# A minibinder against an Asp23/Gls24 family protein

The target is a bacterial Asp23/Gls24 family envelope stress response protein.

Target sequence: MSMDFIVSDQAIIQIIGDTLKEFEEIEGLGSDFAKEFIDIFDREEVKRGIKIKRENGKIFIDLLLRVYYLSEISKIAKTIRERVEENLEKLTNCKLEEINIYVIDVKDKSET

Starting binder: SMTKEEKKERIAELLEELAENIEEAGQDVDELIEQVAGMEDREMLERALRIVKFAKRDKEKNPDAEEPYIIGFP

The two are predicted to dock like this:
């Protein structure tokens, strides 16, 4: 059994969450959902909003975003991917094979 | 209260509205449609419609955007 240095899922999740706070267009990650939805999807991943797939030493990320209606996510999608890749590589030396952005809910302007 | 048939009819109407908006948005959301087709939750169908309408607006404002996002669930 070889000993490999492997970045934990929790470290990846933390760094992504912190990175996405840089974007005012993003209300949050993940979603609570109805029971029927749970039966179809992995509940923890959907609630967390980050799906990590590891395949042949490669890492694939799906981001499940809640966004504000008036935001223009298509305008910043490339920047989101680049910032996530950059921070993960810088902080963990982890290289991502793929990052996909999903919009899973749309919110009205935030009230404070 | 709504019968099972009335509930199915309402869901079918929401899916038709979704399909119309999706076609205009120019995004492939067949997975989203399939994911919501069996749902009996009106709130979830309304969420799906909000998402499609958002994508349509975003596409209209940024038609040449590179590497867009996906609507639906992985």
């Amino acid at each position: 059994m070889s000993m490999d240095f492997i970045v934990s899922d929790q470290a990846i999740i933390q760094i992504i969450g912190d990175t996405l706070k840089e974007f005012e267009e993003i209300e949050g990650l993940g979603s609570d959902f109805a029971k029927e939805f749970i039966d179809i999807f992995d509940r923890e991943e959907v609630k967390r909003g980050i799906k990590i797939k590891r395949e042949n030493g490669k890492i694939f990320i799906d981001l499940l975003l809640r966004v504000y209606y008036l935001s223009e996510i298509s305008k910043i999608a490339k920047t989101i991917r680049e910032r996530v890749e950059e921070n993960l590589e810088k902080l963990t030396n982890c290289k991502l094979e793929e990052i996909n952005i999903y919009v899973i809910d749309v919110k009205d302007k935030s009230e404070t | 209260s709504m019968t099972k048939e009335e509930k199915k009819e309402r869901i079918a109407e929401l899916l038709e509205e979704l399909a119309e908006n999706i076609e205009e948005a120019g995004q492939d959301v067949d997975e989203l449609i399939e994911q919501v087709a069996g749902m009996e939750d009106r709130e979830m169908l309304e969420r799906a419609l909000r998402i499609v309408k958002f994508a349509k607006r975003d596409k209209e404002k940024n038609p040449d955007a590179e590497e867009p996002y996906i609507i639906g669930f992985p």

All structures here are predicted, and every binding outcome is computed from them rather than measured.

## The loop and strand after helix 3

The binder is changed by Gln35Val and Pro68Leu, and what follows is a predicted impairment of binding. Gln35 only grazes target Ile40, and valine finds no lasting contact. Leu68 keeps the backbone hydrogen bond to target Arg81, but binder Glu67 loses its own. Losing proline may loosen the loop, though neither swap is tested alone.

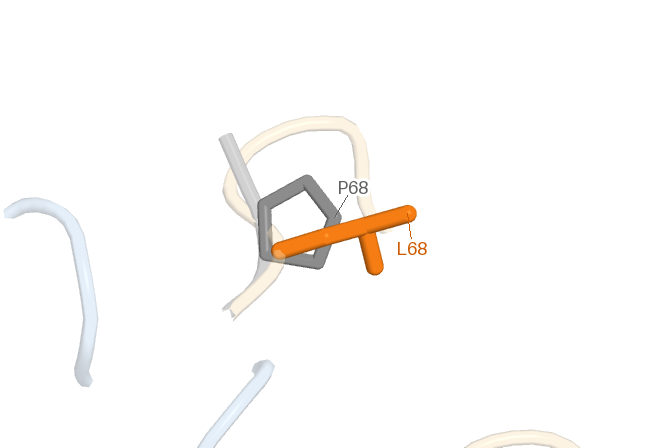
Pro68Leu, with no target residue near enough to draw; close-ups show old side chains in gray, new ones in orange and target residues in blue. Here and below, any dashes link polar atoms that lie close in one sampled model; the text goes by what most predictions agree on, which may be fewer bonds.

Following Tyr69Ile, the binder is predicted to bind more weakly than the starting design. This loop tyrosine rests against target Ile73, Ser74, Ile101 and Val103. Isoleucine keeps Ile73 and Ser74 and adds Ala77, but seems too short to reach the target's strand. The loop's backbone bonds to target Arg81 also disappear.

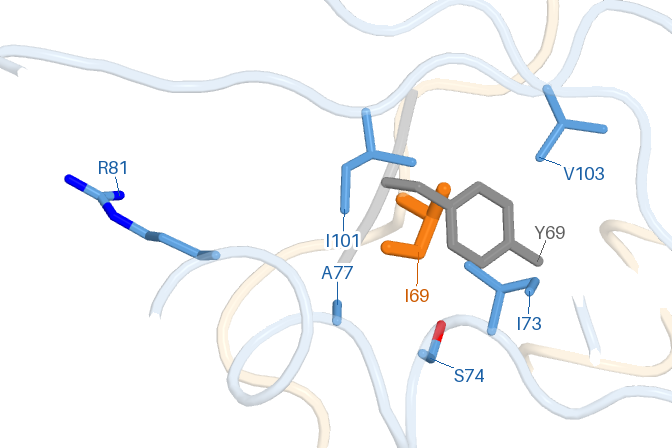
Tyr69Ile with target Ile73, Ser74, Ala77, Ile101 and Val103.

The Gly72Ile variant is expected to bind better, and becomes the running best. Glycine, in the binder's strand, hardly meets the target. Isoleucine settles against target Phe41, Tyr102 and Ile104 and forms a backbone hydrogen bond with Val103. Its β-branched side chain probably steadies the strand while covering hydrophobic surface.

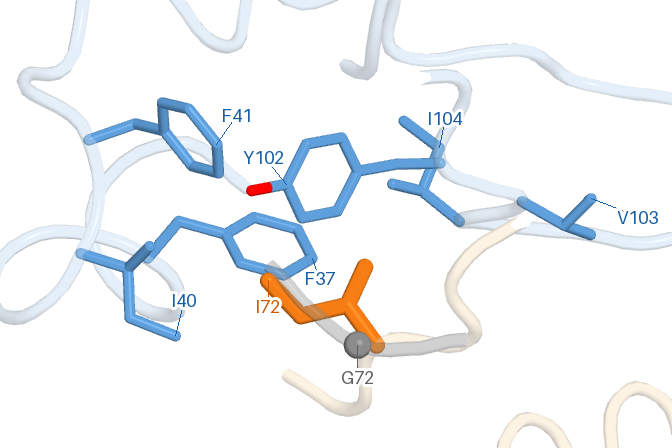
Gly72Ile with target Phe41, Tyr102, Val103 and Ile104.

## The end of helix 3 and the nearby strand

Asp58Ile greatly hinders predicted binding relative to the running best. In helix 3, Asp58 lies against target Glu72 and hydrogen-bonds to the backbone and side chain of Ser74, near the start of a target helix. Isoleucine cannot accept these bonds, and the complex has no reliable modelled arrangement.

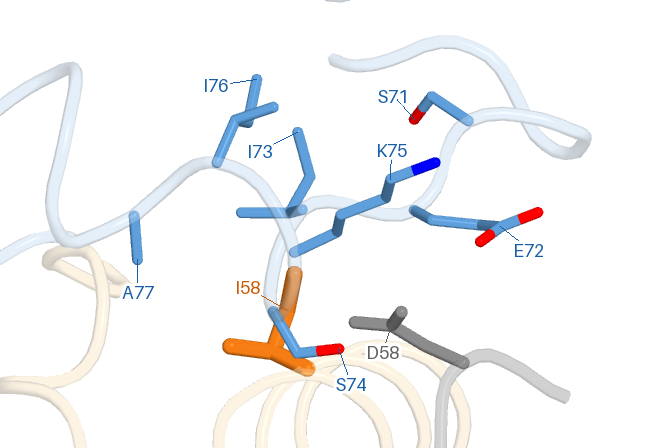
Asp58Ile laid onto the earlier design's pose, with target Glu72, Ile73 and Ser74.

Modelling suggests that with Asp58Leu the binder loses much of its affinity. Leucine is closer to aspartate in shape but offers target Ser74 no polar partner, and again the binder cannot be placed with confidence.

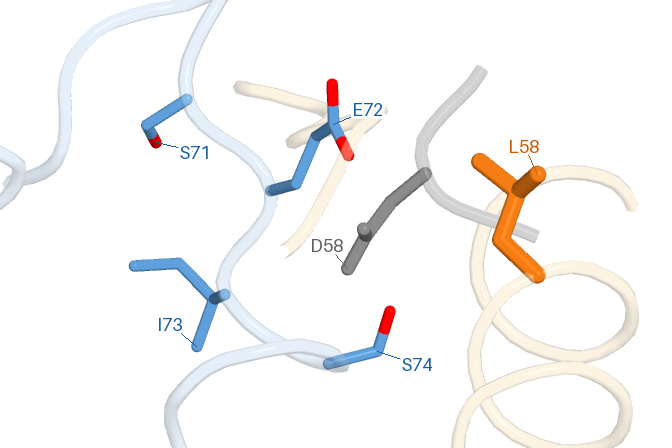
Asp58Leu laid onto the earlier design's pose, with target Ser71 through Ser74.

Ile71Phe brings a predicted impairment of binding. Both side chains at this strand position merely brush target Val103, so the contacts do not explain the loss.

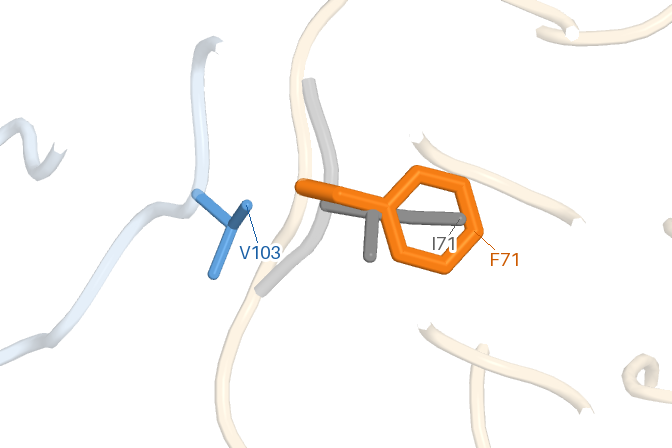
Ile71Phe with target Val103.

Following Asp58Arg and Phe73Val together, the binder is predicted to bind far more weakly, and its placement is uncertain. Binder Phe73 has no consistent target contact in the running best, whereas arginine puts a long, positive side chain where aspartate bonds to target Ser74. That makes position 58 the likelier cause, though the pair cannot be separated.

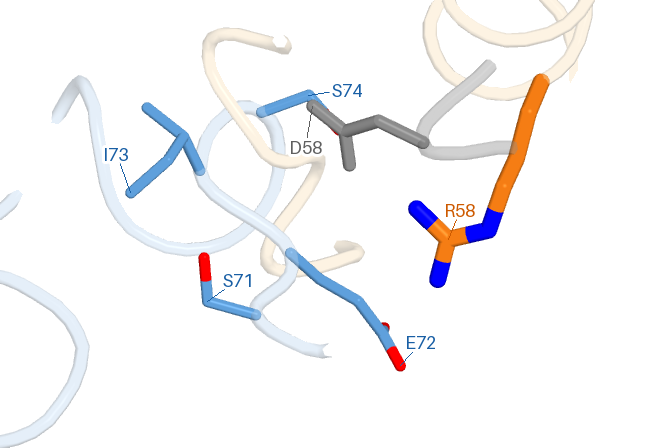
Asp58Arg laid onto the earlier design's pose, with target Ser71 through Ser74.

The Asn62Ala variant is expected to be much less able to bind. Asn62, in the loop after helix 3, hydrogen-bonds to target Glu72. Alanine only rests against target Lys75, and binder Glu67 leaves target Lys78. The amide probably helps hold this loop in place.

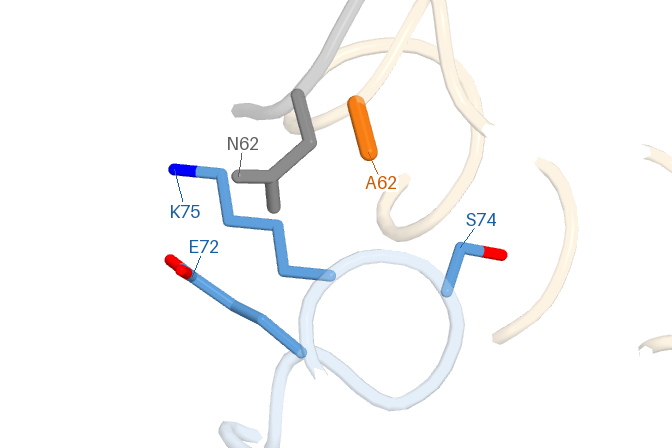
Asn62Ala with target Glu72, Ser74 and Lys75.

## The face of helix 3 and the C-terminal segment

Phe54Ala is roughly neutral for predicted binding, and the running best keeps phenylalanine. The ring extends from helix 3 across target Val67, Tyr69, Ile73, Val103 and Val106, while alanine retains only Tyr69 and Val106. Small adjustments may compensate, as binder Ile51 reaches target Val106 and Asp58 bonds to the backbone of target Ile73. A widely contacting residue need not be indispensable.

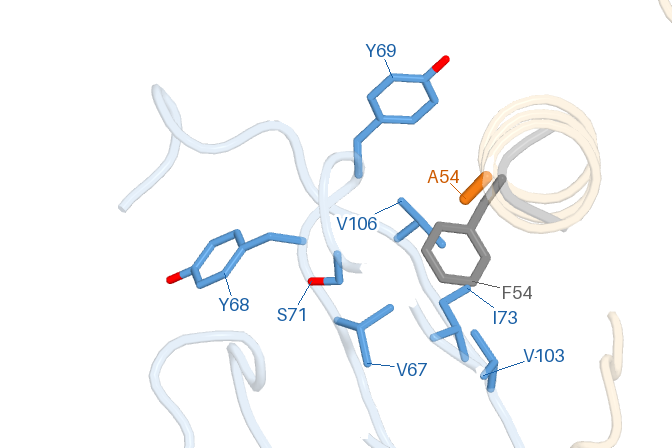
Phe54Ala with target Val67, Tyr69, Ile73, Val103 and Val106.

With Ile51Phe and Lys53Tyr, both in helix 3, modelling suggests a large loss of affinity. Tyr53 gains packing against target Tyr69, but position 51 moves from target Ile104 and Asp105 to Val103 and Val106. Binder Arg47 loses its contact with Asp105, and Arg50 its salt bridge there. The added bulk may displace the helix, though neither swap can be singled out.

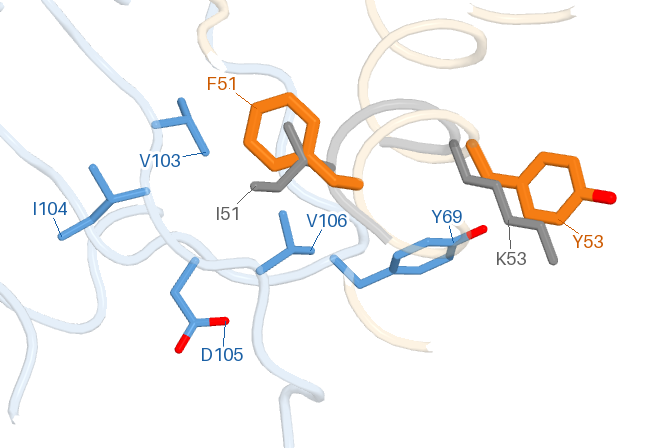
Ile51Phe and Lys53Tyr with target Tyr69 and Val103 through Val106.

The binder is changed by Tyr69Arg, and the predicted result is severe impairment. Arginine gives up the tyrosine's side-chain contacts and takes over backbone pairing with target Ile101 and Val103. Binder Ile70 loses Ile101 and Tyr102, while Ile71 now bonds to Val103. The strand appears to slip out of register, suggesting that the aromatic ring anchors it.

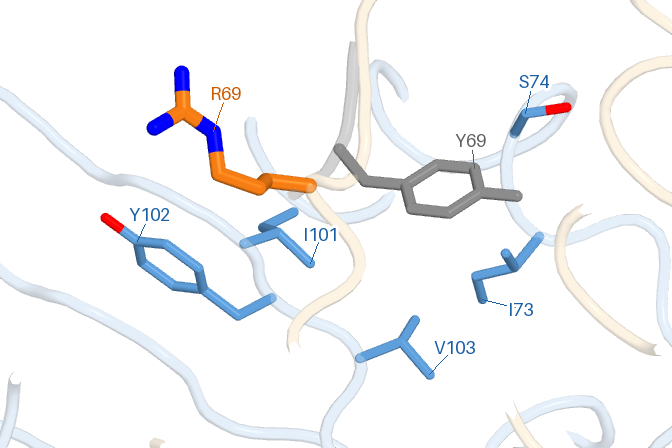
Tyr69Arg with target Ile73, Ser74, Ile101, Tyr102 and Val103.

Following Asp58Asn, predicted binding is much weaker. Asparagine preserves the hydrogen bonds to target Ser74 and adds one to the Ser71 backbone, yet binder Asn62, Ala65 and Glu67 lose their contacts with target Glu72, Ser74 and Lys78, respectively. Hydrogen bonding alone seems insufficient. Every replacement tried here removes the negative charge, which generally suits the start of a helix.

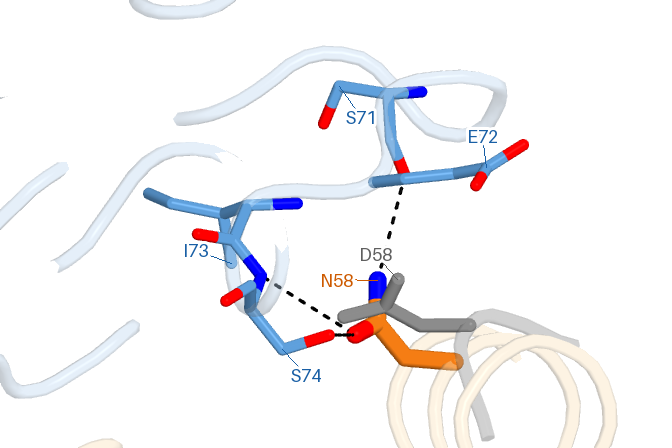
Asp58Asn with target Ser71 through Ser74.

The Phe73Tyr variant is expected to be far less able to bind. Tyrosine only skims target Glu36, where phenylalanine has no lasting partner. Binder Arg47 gains a salt bridge to Glu36, but Ile72 loses its backbone bond to target Val103 and its packing on Ile104. The hydroxyl may favor a tail position that peels the strand away.

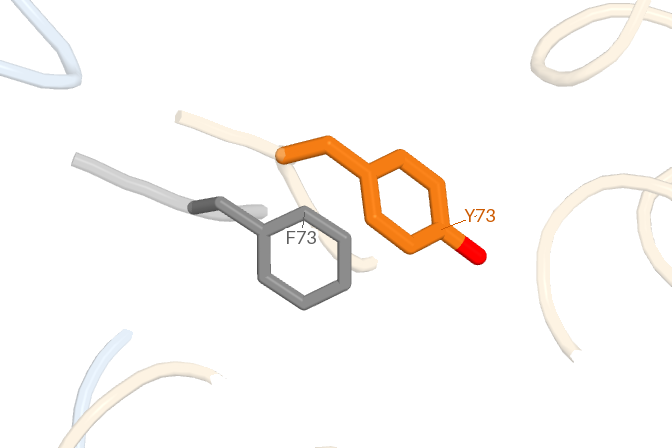
Phe73Tyr, with no target residue near enough to draw.

Arg47Ile strongly hinders predicted binding. Both side chains at this helix 3 position lie against target Phe33 and Asp105, so the contacts leave the drop unexplained. Losing positive charge beside Asp105 is one possibility.

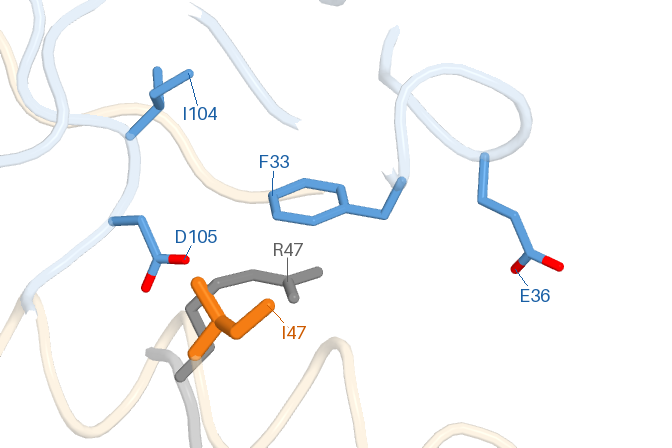
Arg47Ile with target Phe33 and Asp105.

Modelling suggests that the binder loses affinity upon Arg57Asp. Arginine stretches from helix 3 along target Tyr69 and Leu70 and hydrogen-bonds to the Leu70 backbone. Aspartate makes only a hydrogen bond to Tyr69, and is probably too short to cover this loop.

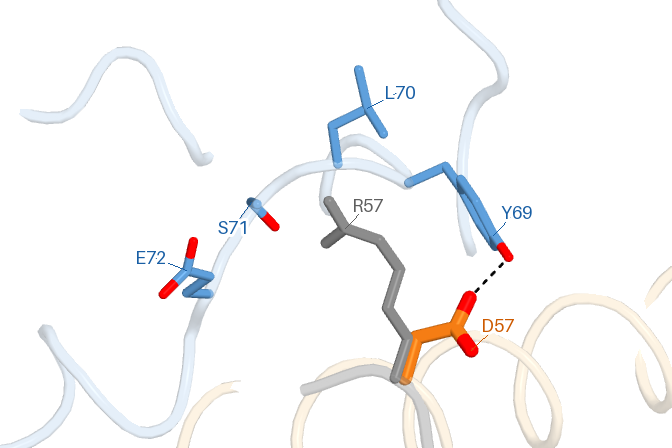
Arg57Asp with target Tyr69, Leu70, Ser71 and Glu72.

## The strand, the tail and the start of helix 3

The binder is changed by Ile71Leu and Ile72Glu. What follows is a predicted enhancement of binding, and both swaps enter the running best. Leu71, like isoleucine, scarcely meets target Val103. Glu72 keeps the backbone bond to Val103 and the packing on target Ile104, but loses Phe41 and Tyr102. These contacts do not account for the gain, and neither swap earns the credit alone.

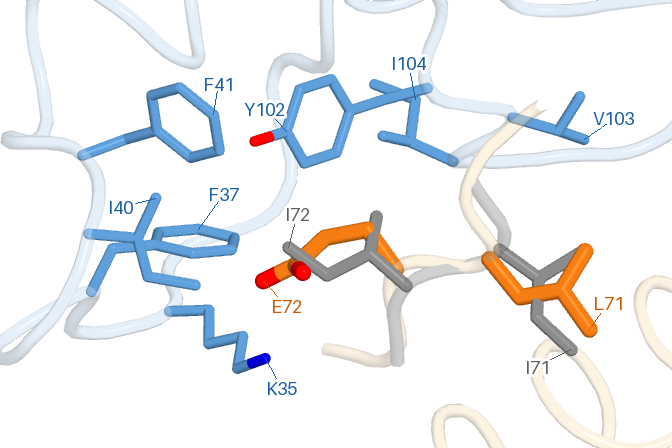
Ile71Leu and Ile72Glu with target Phe41, Tyr102, Val103 and Ile104.

Following Pro74Val, the binder is predicted to bind more strongly, and this swap is carried forward too. The terminal proline has no persistent contact in the running best, whereas valine nestles against target Val46 and Ile104. This hydrophobic packing probably secures the tail, outweighing a lost hydrogen bond between binder Arg47 and target Ser31.

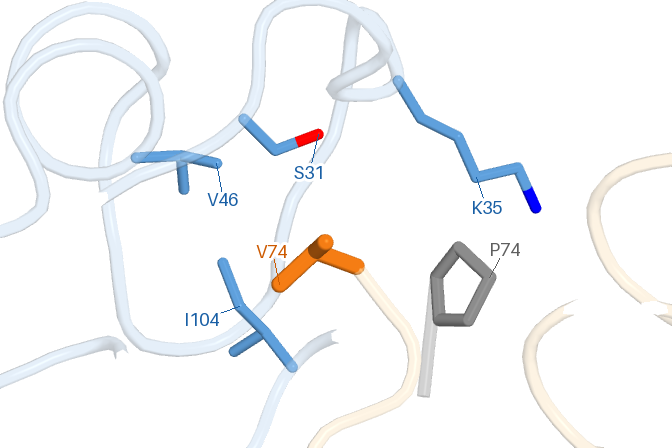
Pro74Val with target Val46 and Ile104.

The Met44Gln variant is expected to bind about as well as the running best, and is not kept. Methionine in helix 3 has no stable target contact and glutamine only grazes target Lys35, consistent with a peripheral position.

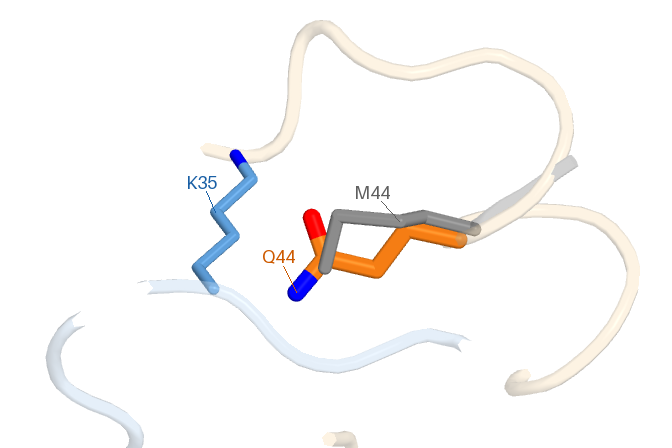
Met44Gln with target Lys35.

## The whole interface

The best design overall carries Ile71Leu, Gly72Glu (by way of isoleucine) and Pro74Val. It is predicted to bind far better than the starting design, with a confidently modelled interface in which binder Glu72 again touches target Phe41 and Tyr102.

Final binder: SMTKEEKKERIAELLEELAENIEEAGQDVDELIEQVAGMEDREMLERALRIVKFAKRDKEKNPDAEEPYILEFV

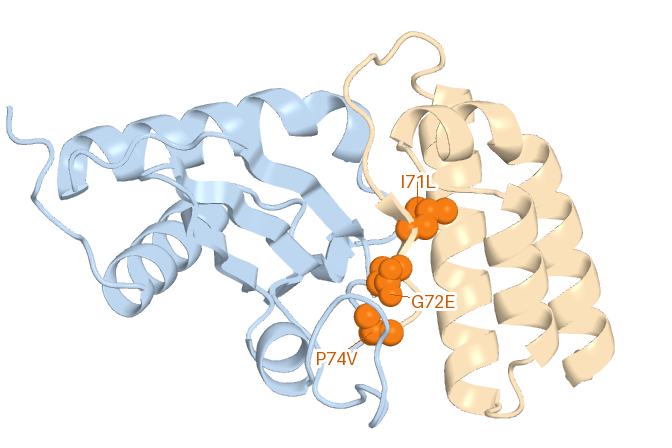
The final complex, with the target in pale blue, the binder in pale orange and side chains that differ from the start as orange spheres.

The predictions favor a binder strand paired through positions 70 and 72 with the backbone of target Ile101 and Val103. It does best with aromatic Tyr69 ahead of it, a side chain rather than glycine at 72, and a small hydrophobic residue at 74 against target Val46 and Ile104.

Along helix 3 and the following loop, they favor Asp58 at target Ser74, Asn62 at target Glu72, a long Arg57 along target Leu70, and Arg47 and Arg50 beside target Asp105. Position 54 tolerates alanine, and position 44 glutamine.

The predictions argue against replacing Asp58, even with asparagine, and against phenylalanine at 71, tyrosine at 73, or larger aromatics at 51 and 53 together.